Minibinder variants against a DUF4440 domain protein

A phenylalanine on a β-strand lay near the middle of the binding site on the target, a DUF4440 domain-containing protein from Alphaproteobacteria. Around it were small, mostly nonpolar side chains and a rim of arginines and lysines. All structures and binding outcomes here were predicted, and none was measured.

Target sequence: MARSSKSDIQLLGDKVAARAIAAARADFNAALESRALKVIATHLTEDAVLVPGDEAQLITGRAAQLDAWASIFSQMPDVSYVRTPLRIEVCEDTHLAAETGRWKGAWSTDGLSIRYTGRYFAKWRCVEGSWQIEAETFVTMKRKGGAA

Starting binder, 93 residues: SKLSFEEAKAQLQELYAAALDALRGGDGSTAEARQEQIKLFLVRGFAIIQGMVDEDDDDDDDDEEEEEDVDRAMRIYYKSYFRLDELDERLAQ

This is the structural model for those sequences.
């Protein structure tokens, strides 16, 4: 239970839409935890783009993102990624919204515990009544590693 | 050394101006070309914001100021991104 409910998400614009986006983010976090690729897919637009946190690389498309997650789950079975929204702003005249927040990533390799934290931005689009991620970018602010 | 907020803001503004010119010029003549320019903005803008963070794994005790500066730059970044997307839609008409 790593939600920022005690810090309250700043919601701007249509509050019903903003709460739906927050719920979709929570479902996405749960899908990552359960390795549920089909559920992850439902939260991404077909053309979703991702700029991962380590390098300025671009992953274009839902299919490519799912392949990347499948590889991560296979290679790092204990991986944990959590995105915690701090701010959700729904645009006035469009089916678009911006989410910003904190992210954490953690995994083990050869007895070393690796932890990343930082900030992220996500662009959401409402597609046939369902909010889906169209773009995400991640800034890595801290990298920690060590035995145990 | 890492970028200050004012340096990052200036670089993001310059990047945005270049992206606008590209969308309106020969590099924006097709929908595919415009999408490539917007993707370049996404990657390059991310790199600017990442440059605000010292990767020497500094102490945790000064994180709040750095996080605030990153948050300010990210707002400039994604608002610019939304404006480019809006322009692309208009040019497609």
């Amino acid at each position: 239970m790593a939600r920022s409910s005690k810090s309250d998400i700043q919601l701007l614009g249509d509050k019903v839409a903003a709460r739906a986006i927050a719920a979709a983010r929570a479902d996405f976090n749960a899908a990552l935890e359960s390795r549920a690729l089909k559920v992850i897919a439902t939260h991404l637009t077909e053309d979703a783009v991702l700029v991962p946190g380590d390098e300025a690389q671009l992953i274009t498309g839902r299919a490519a993102q799912l392949d990347a997650w499948a590889s991560i789950f296979s290679q790092m079975p204990d991986v944990s990624y959590v995105r915690t929204p701090l701010r959700i702003e729904v645009c006035e005249d469009t089916h678009l919204a911006a989410e910003t927040g904190r992210w954490k990533g953690a995994w083990s390799t050869d007895g070393l515990s690796i932890r990343y934290t930082g900030r992220y931005f996500a662009k959401w689009r409402c597609v046939e009544g369902s909010w889906q991620i169209e773009a995400e970018t991640f800034v890595t602010m801290k990298r920690k590693g060590g035995a145990a | 050394s890492k970028l200050s907020f004012e340096e990052a803001k200036a670089q993001l503004q310059e990047l945005y101006a270049a992206a606008l010119d590209a969308l309106r010029g020969g590099d924006g003549s097709t929908a595919e070309a415009r999408q490539e320019q917007i993707k370049l903005f996404l990657v390059r803008g991310f790199a600017i914001i990442q440059g605000m963070v010292d990767e020497d794994d500094d102490d945790d005790d000064d994180d709040e100021e750095e996080e605030e500066d990153v948050d300010r730059a990210m707002r400039i970044y994604y608002k610019s991104y939304f404006r480019l997307d809006e322009l692309d839609e208009r040019l497609a008409q």

Binder helix 3 ran across the target's sheet, with M74, Y78, Y81 and F82 gathered around that phenylalanine, target F121. Helix 2 covered the neighboring strands and a loop around target A56. A script chose mutations in the binder, and each variant was compared with the current lead, initially the starting design.

D60E/R75K was evaluated for its effect on binding, and the prediction was neutral. Both mutations were in helix 3 and conserved charge. Position 60 had no lasting contact with either side chain, and K75 sat near the like charge of target R87, just as the arginine had. The starting design remained the lead.

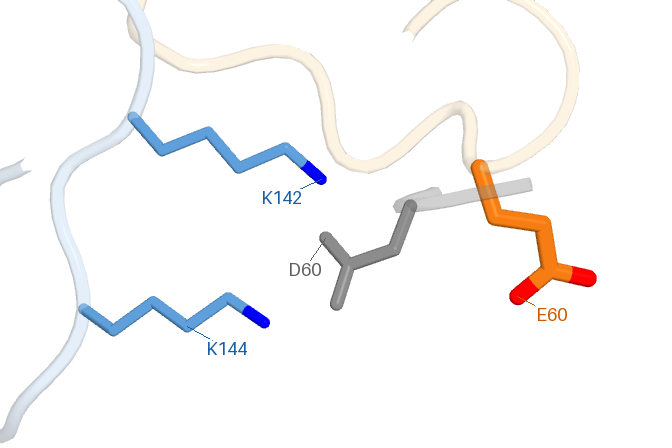
D60E near target K142 and K144, with the old side chain in gray, the new one in orange and target residues in blue. Only one of the repeated predictions is pictured each time, with dashes for its possible hydrogen bonds; the text counts only contacts that most of the models share.

In the E67N/Y78F variant, the predicted interaction was weakened, and the pair was dropped. On helix 3, E67 had formed salt bridges with target R102 and R119, whereas neutral N67 only rested against target M141. Without a hydroxyl, F78 lost the hydrogen bond to target R87. It also left target A98, while staying against T100 and F121. Lost pairing with the arginines was a plausible cause, but the two mutations could not be separated.

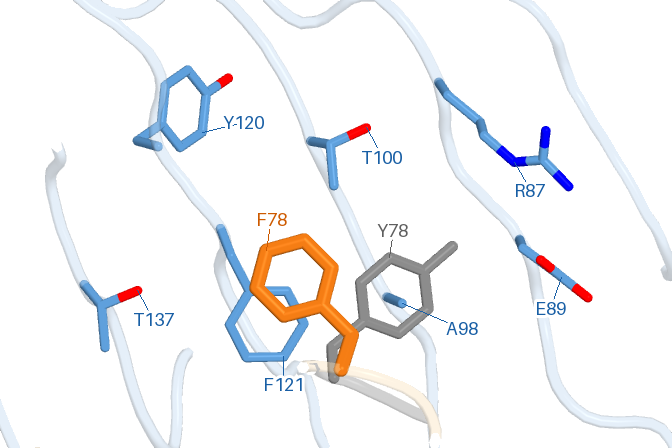
Y78F with target residues including R87, A98, T100 and F121.

Following M74L, the target was expected to be bound about as well as by the current lead, which was retained. The methionine in helix 3 had lain against target Y120 and F121, and the shorter, branched leucine only grazed them and R119. Binder Y78 gained a hydrogen bond to target E89, which may have offset the looser fit.

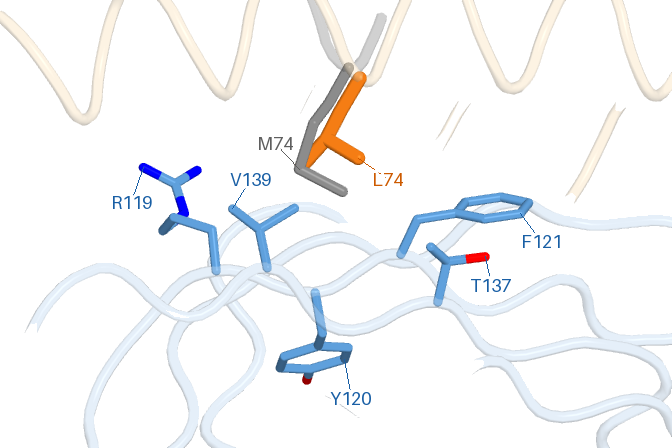
M74L beside target R119, Y120 and F121.

For Q35F, the binding prediction was strongly unfavorable, and the mutation was discarded. Neither side chain at this helix 2 position held a contact with the target, yet the binder shifted. Binder F46 left target V139, Y77 left target T137, and Y78 lost its hydrogen bond to target R87, while some new packing formed elsewhere. The bulky ring may have acted indirectly, by disturbing how the helices sat together.

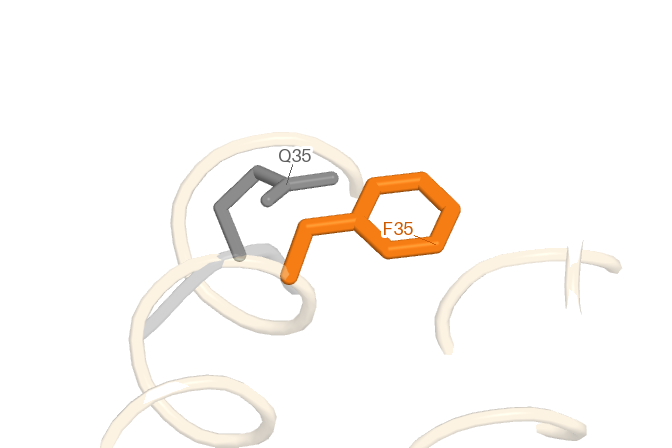
Q35F, with no target residue close enough to be drawn.

In the F82Q variant, the modelled interaction was greatly weakened, so the lead was unchanged. F82 on helix 3 had filled a pocket formed by target C91, A97, A98, F121 and K123. Glutamine merely brushed target A98, and the bond from binder Y78 to target R87 disappeared again. A flexible, polar amide was probably a poor substitute for a ring in this largely nonpolar space.

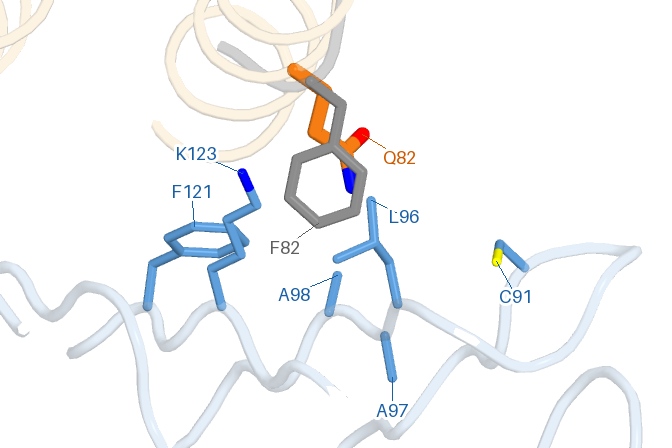
Q82 in place of F82, among target C91, A97, A98, F121 and K123.

Following V43L/Y81L, the target was predicted to be bound better than by the current lead, and this variant took its place. On helix 2, V43 had touched target L58, and the longer leucine reached target A56 and Q57. On helix 3, L81 kept the tyrosine's contact with target F121 but gave up K123 and A135. Binder K39 and L42 now met target V49, and L42 also met target A135. Helix 2 may have settled more closely against the target, although neither mutation could be credited alone.

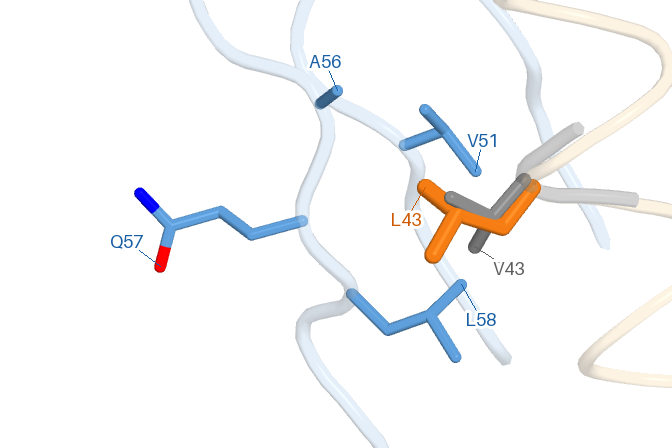
V43L beside target V51, A56, Q57 and L58.

F82Y was evaluated on the new lead, and the computed effect on binding was strongly unfavorable. The tyrosine hydrogen-bonded to the backbone of target A97 and A98, but lost the phenylalanine's packing with target L96, F121 and K123. Binder M74 also left target V139, and Y77 lost a hydrogen bond to target T137. As with glutamine, adding a polar group apparently spoiled the fit in this pocket, and the new bonds did not compensate. F82 was kept.

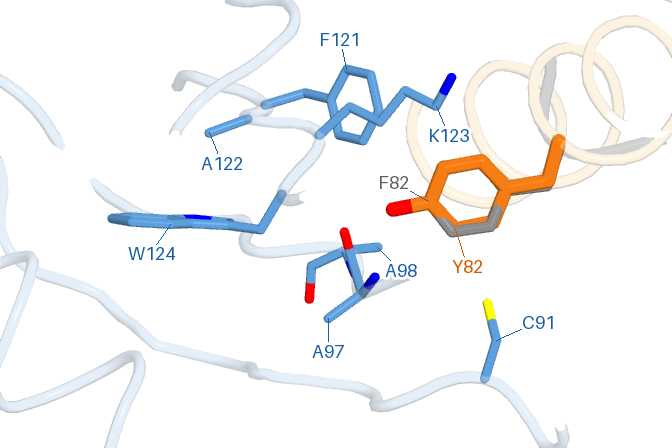
F82Y with target residues including C91, A97, A98, F121 and K123.

In the F46Q variant, the predicted interaction was strengthened, and the mutation was carried forward into the lead. F46 on helix 2 had spread over target V51, E55, A56, T137, F138 and V139. Glutamine kept only the packing with target V51 and T137, but added a hydrogen bond to the backbone of target F138. Binder L42 lost touch with target A135. An available backbone group on a strand can suit an amide, and that pairing seemed to outweigh the lost surface.

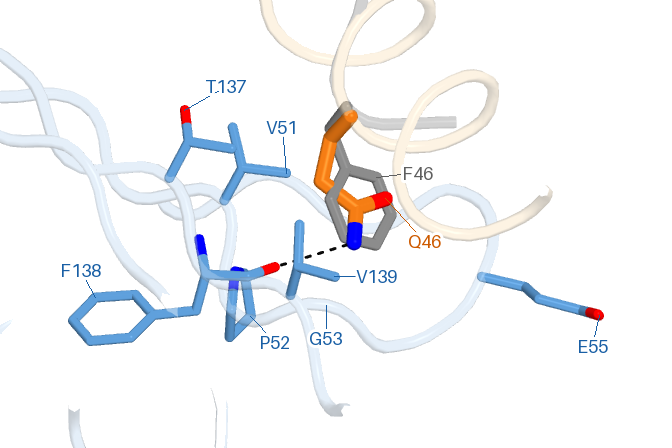
F46Q near target V51, T137, F138 and V139.

Following D57K/D71Y, expected binding was about level with the current lead, and neither mutation was kept. Binder loop position 57 had no stable contact with either charge. On helix 3, D71 had formed a salt bridge with target R119, while tyrosine only skimmed target R87, T100 and R119. That bridge appeared dispensable in this setting.

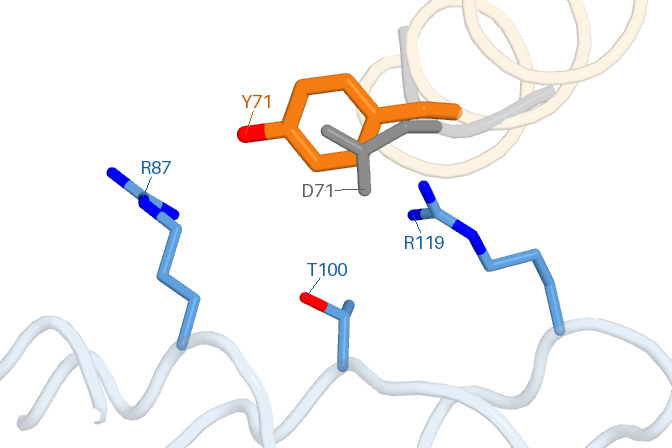
D71Y near target R87, T100 and R119.

L42M was assessed for binding, and the prediction was neutral, leaving the lead as it was. Leucine on helix 2 had touched target V49, and the longer methionine also reached target V51 and A135. Meanwhile, binder Y78 lost its hydrogen bond to target E89. The extra nonpolar contact brought no evident net gain.

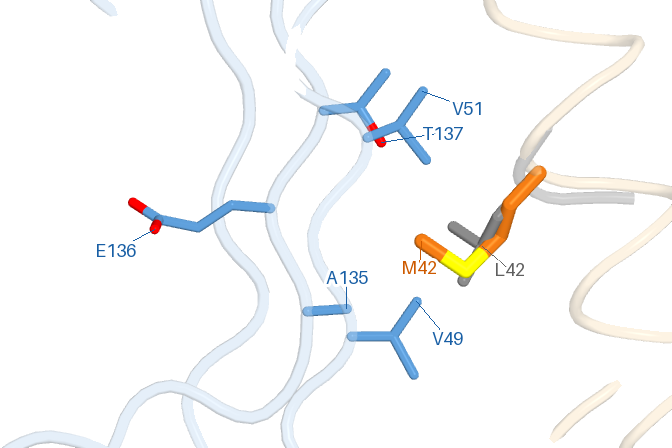
L42M beside target V49, V51 and A135.

In the R75V/E89Q variant, the modelled interaction was preserved, and the lead stood. Both positions were on helix 3. Valine removed the like charge next to target R87, along with the contact there, while glutamine gave up binder E89's salt bridge to target R125. Binder E67 also lost its bridge to target R102, and M74 came off target F121. Relieved repulsion may have balanced these losses, or each may have mattered little.

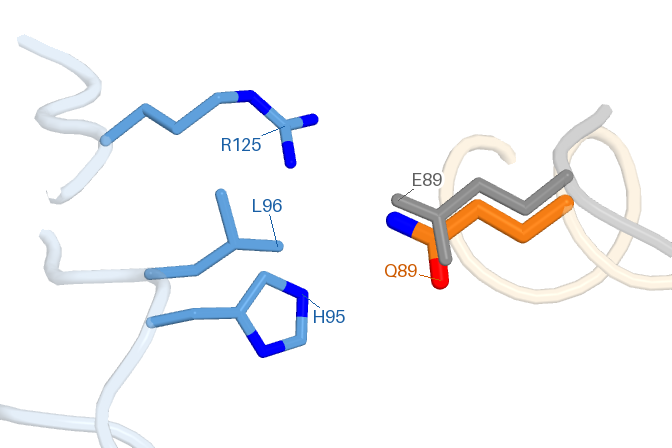
Binder mutation E89Q near target H95, L96 and R125.

Following D58R/D63N, the target was predicted to be bound about as well as by the current lead, and the pair was set aside. In the binder loop, D58 had only grazed target K142 and K144, and arginine likewise grazed target R143. On helix 3, asparagine removed D63's salt bridge with target K142. These peripheral charges, probably exposed to water, seemed to contribute little.

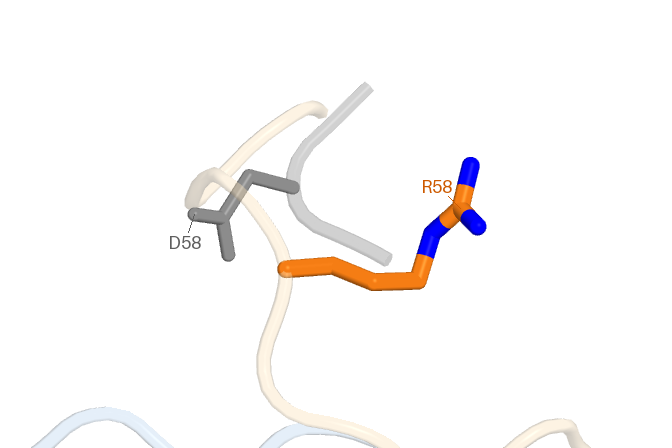
D58R, with the old binder laid onto the new pose and no target residue near enough to be drawn.

For I49A/Q50K, the computed effect on binding was unfavorable, and the variant was not adopted. Both helix 2 residues had rested on target V139, and Q50 had also hydrogen-bonded to the backbone of target T140. Alanine and lysine hardly reached V139, and that bond was lost. Binder Y77 left target F121, while Q46 gained a bond to the backbone of target P52. Uncovering V139 was a possible cause, but the share of each mutation was unknown.

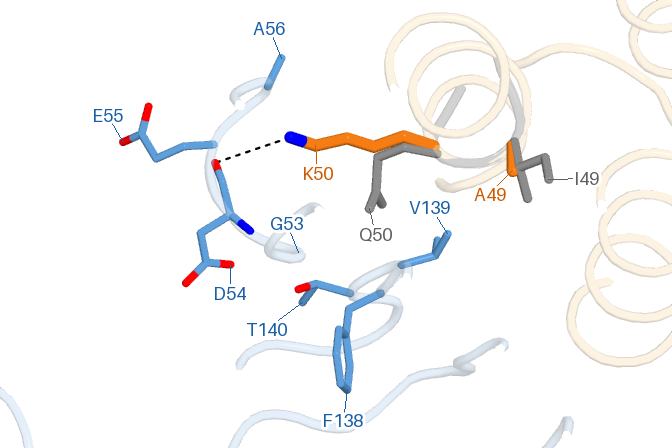
Q50K and I49A with target residues including G53, E55, V139 and T140.

In the L43F variant, the predicted interaction was maintained, and leucine stayed in the lead. The ring on helix 2 lay against target A56, Q57 and L58, as leucine had, and binder L42 regained target A135. This loop apparently accommodated either large nonpolar side chain.

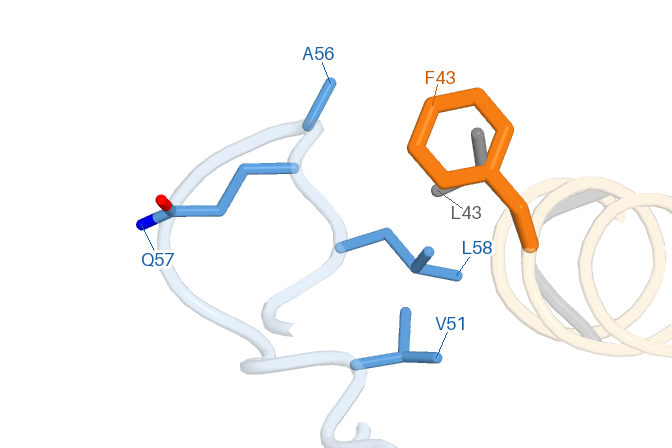
L43F beside target A56, Q57 and L58.

Following Q50V/D57N, expected binding matched the current lead, which was again retained. Valine on helix 2 lost the hydrogen bond to target T140 but stayed against target V139, and binder loop position 57 remained out of contact. Binder Q46 again bonded to the backbone of target P52. The T140 bond thus looked dispensable here, suggesting that the I49A/Q50K setback came from poorer packing or from the lysine itself.

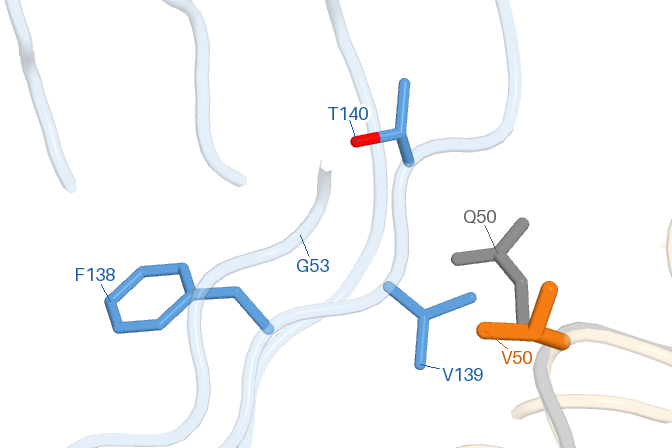
Q50V near target G53, F138, V139 and T140.

The best design overall was V43L/F46Q/Y81L. It was predicted to bind better than the starting design, with a confidently modelled interface.

Final sequence: SKLSFEEAKAQLQELYAAALDALRGGDGSTAEARQEQIKLFLLRGQAIIQGMVDEDDDDDDDDEEEEEDVDRAMRIYYKSLFRLDELDERLAQ

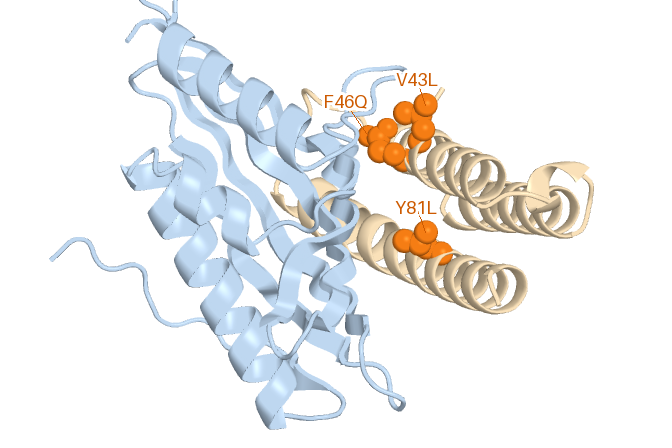
The final complex, with the target in pale blue, the binder in pale orange and side chains that differ from the start as orange spheres.

On helix 3, the predictions most clearly favored phenylalanine at binder position 82, in the pocket between target C91, A98 and F121. They also favored keeping Y78 and E67 facing the target's arginines, although those were only changed together. On helix 2, they favored glutamine at 46 to pair with the backbone of target F138, and side chains at 49 and 50 able to cover target V139. Leucines at 43 and 81 were favored as a pair, and phenylalanine served about as well at 43.

Methionine and leucine were interchangeable at binder positions 42 and 74, and charge changes at 57, 58, 63, 71, 75 and 89 had little predicted effect in the combinations tried. The mutations to avoid were glutamine or tyrosine at 82, phenylalanine at 35 despite its lack of target contact, and the pairs E67N/Y78F and I49A/Q50K.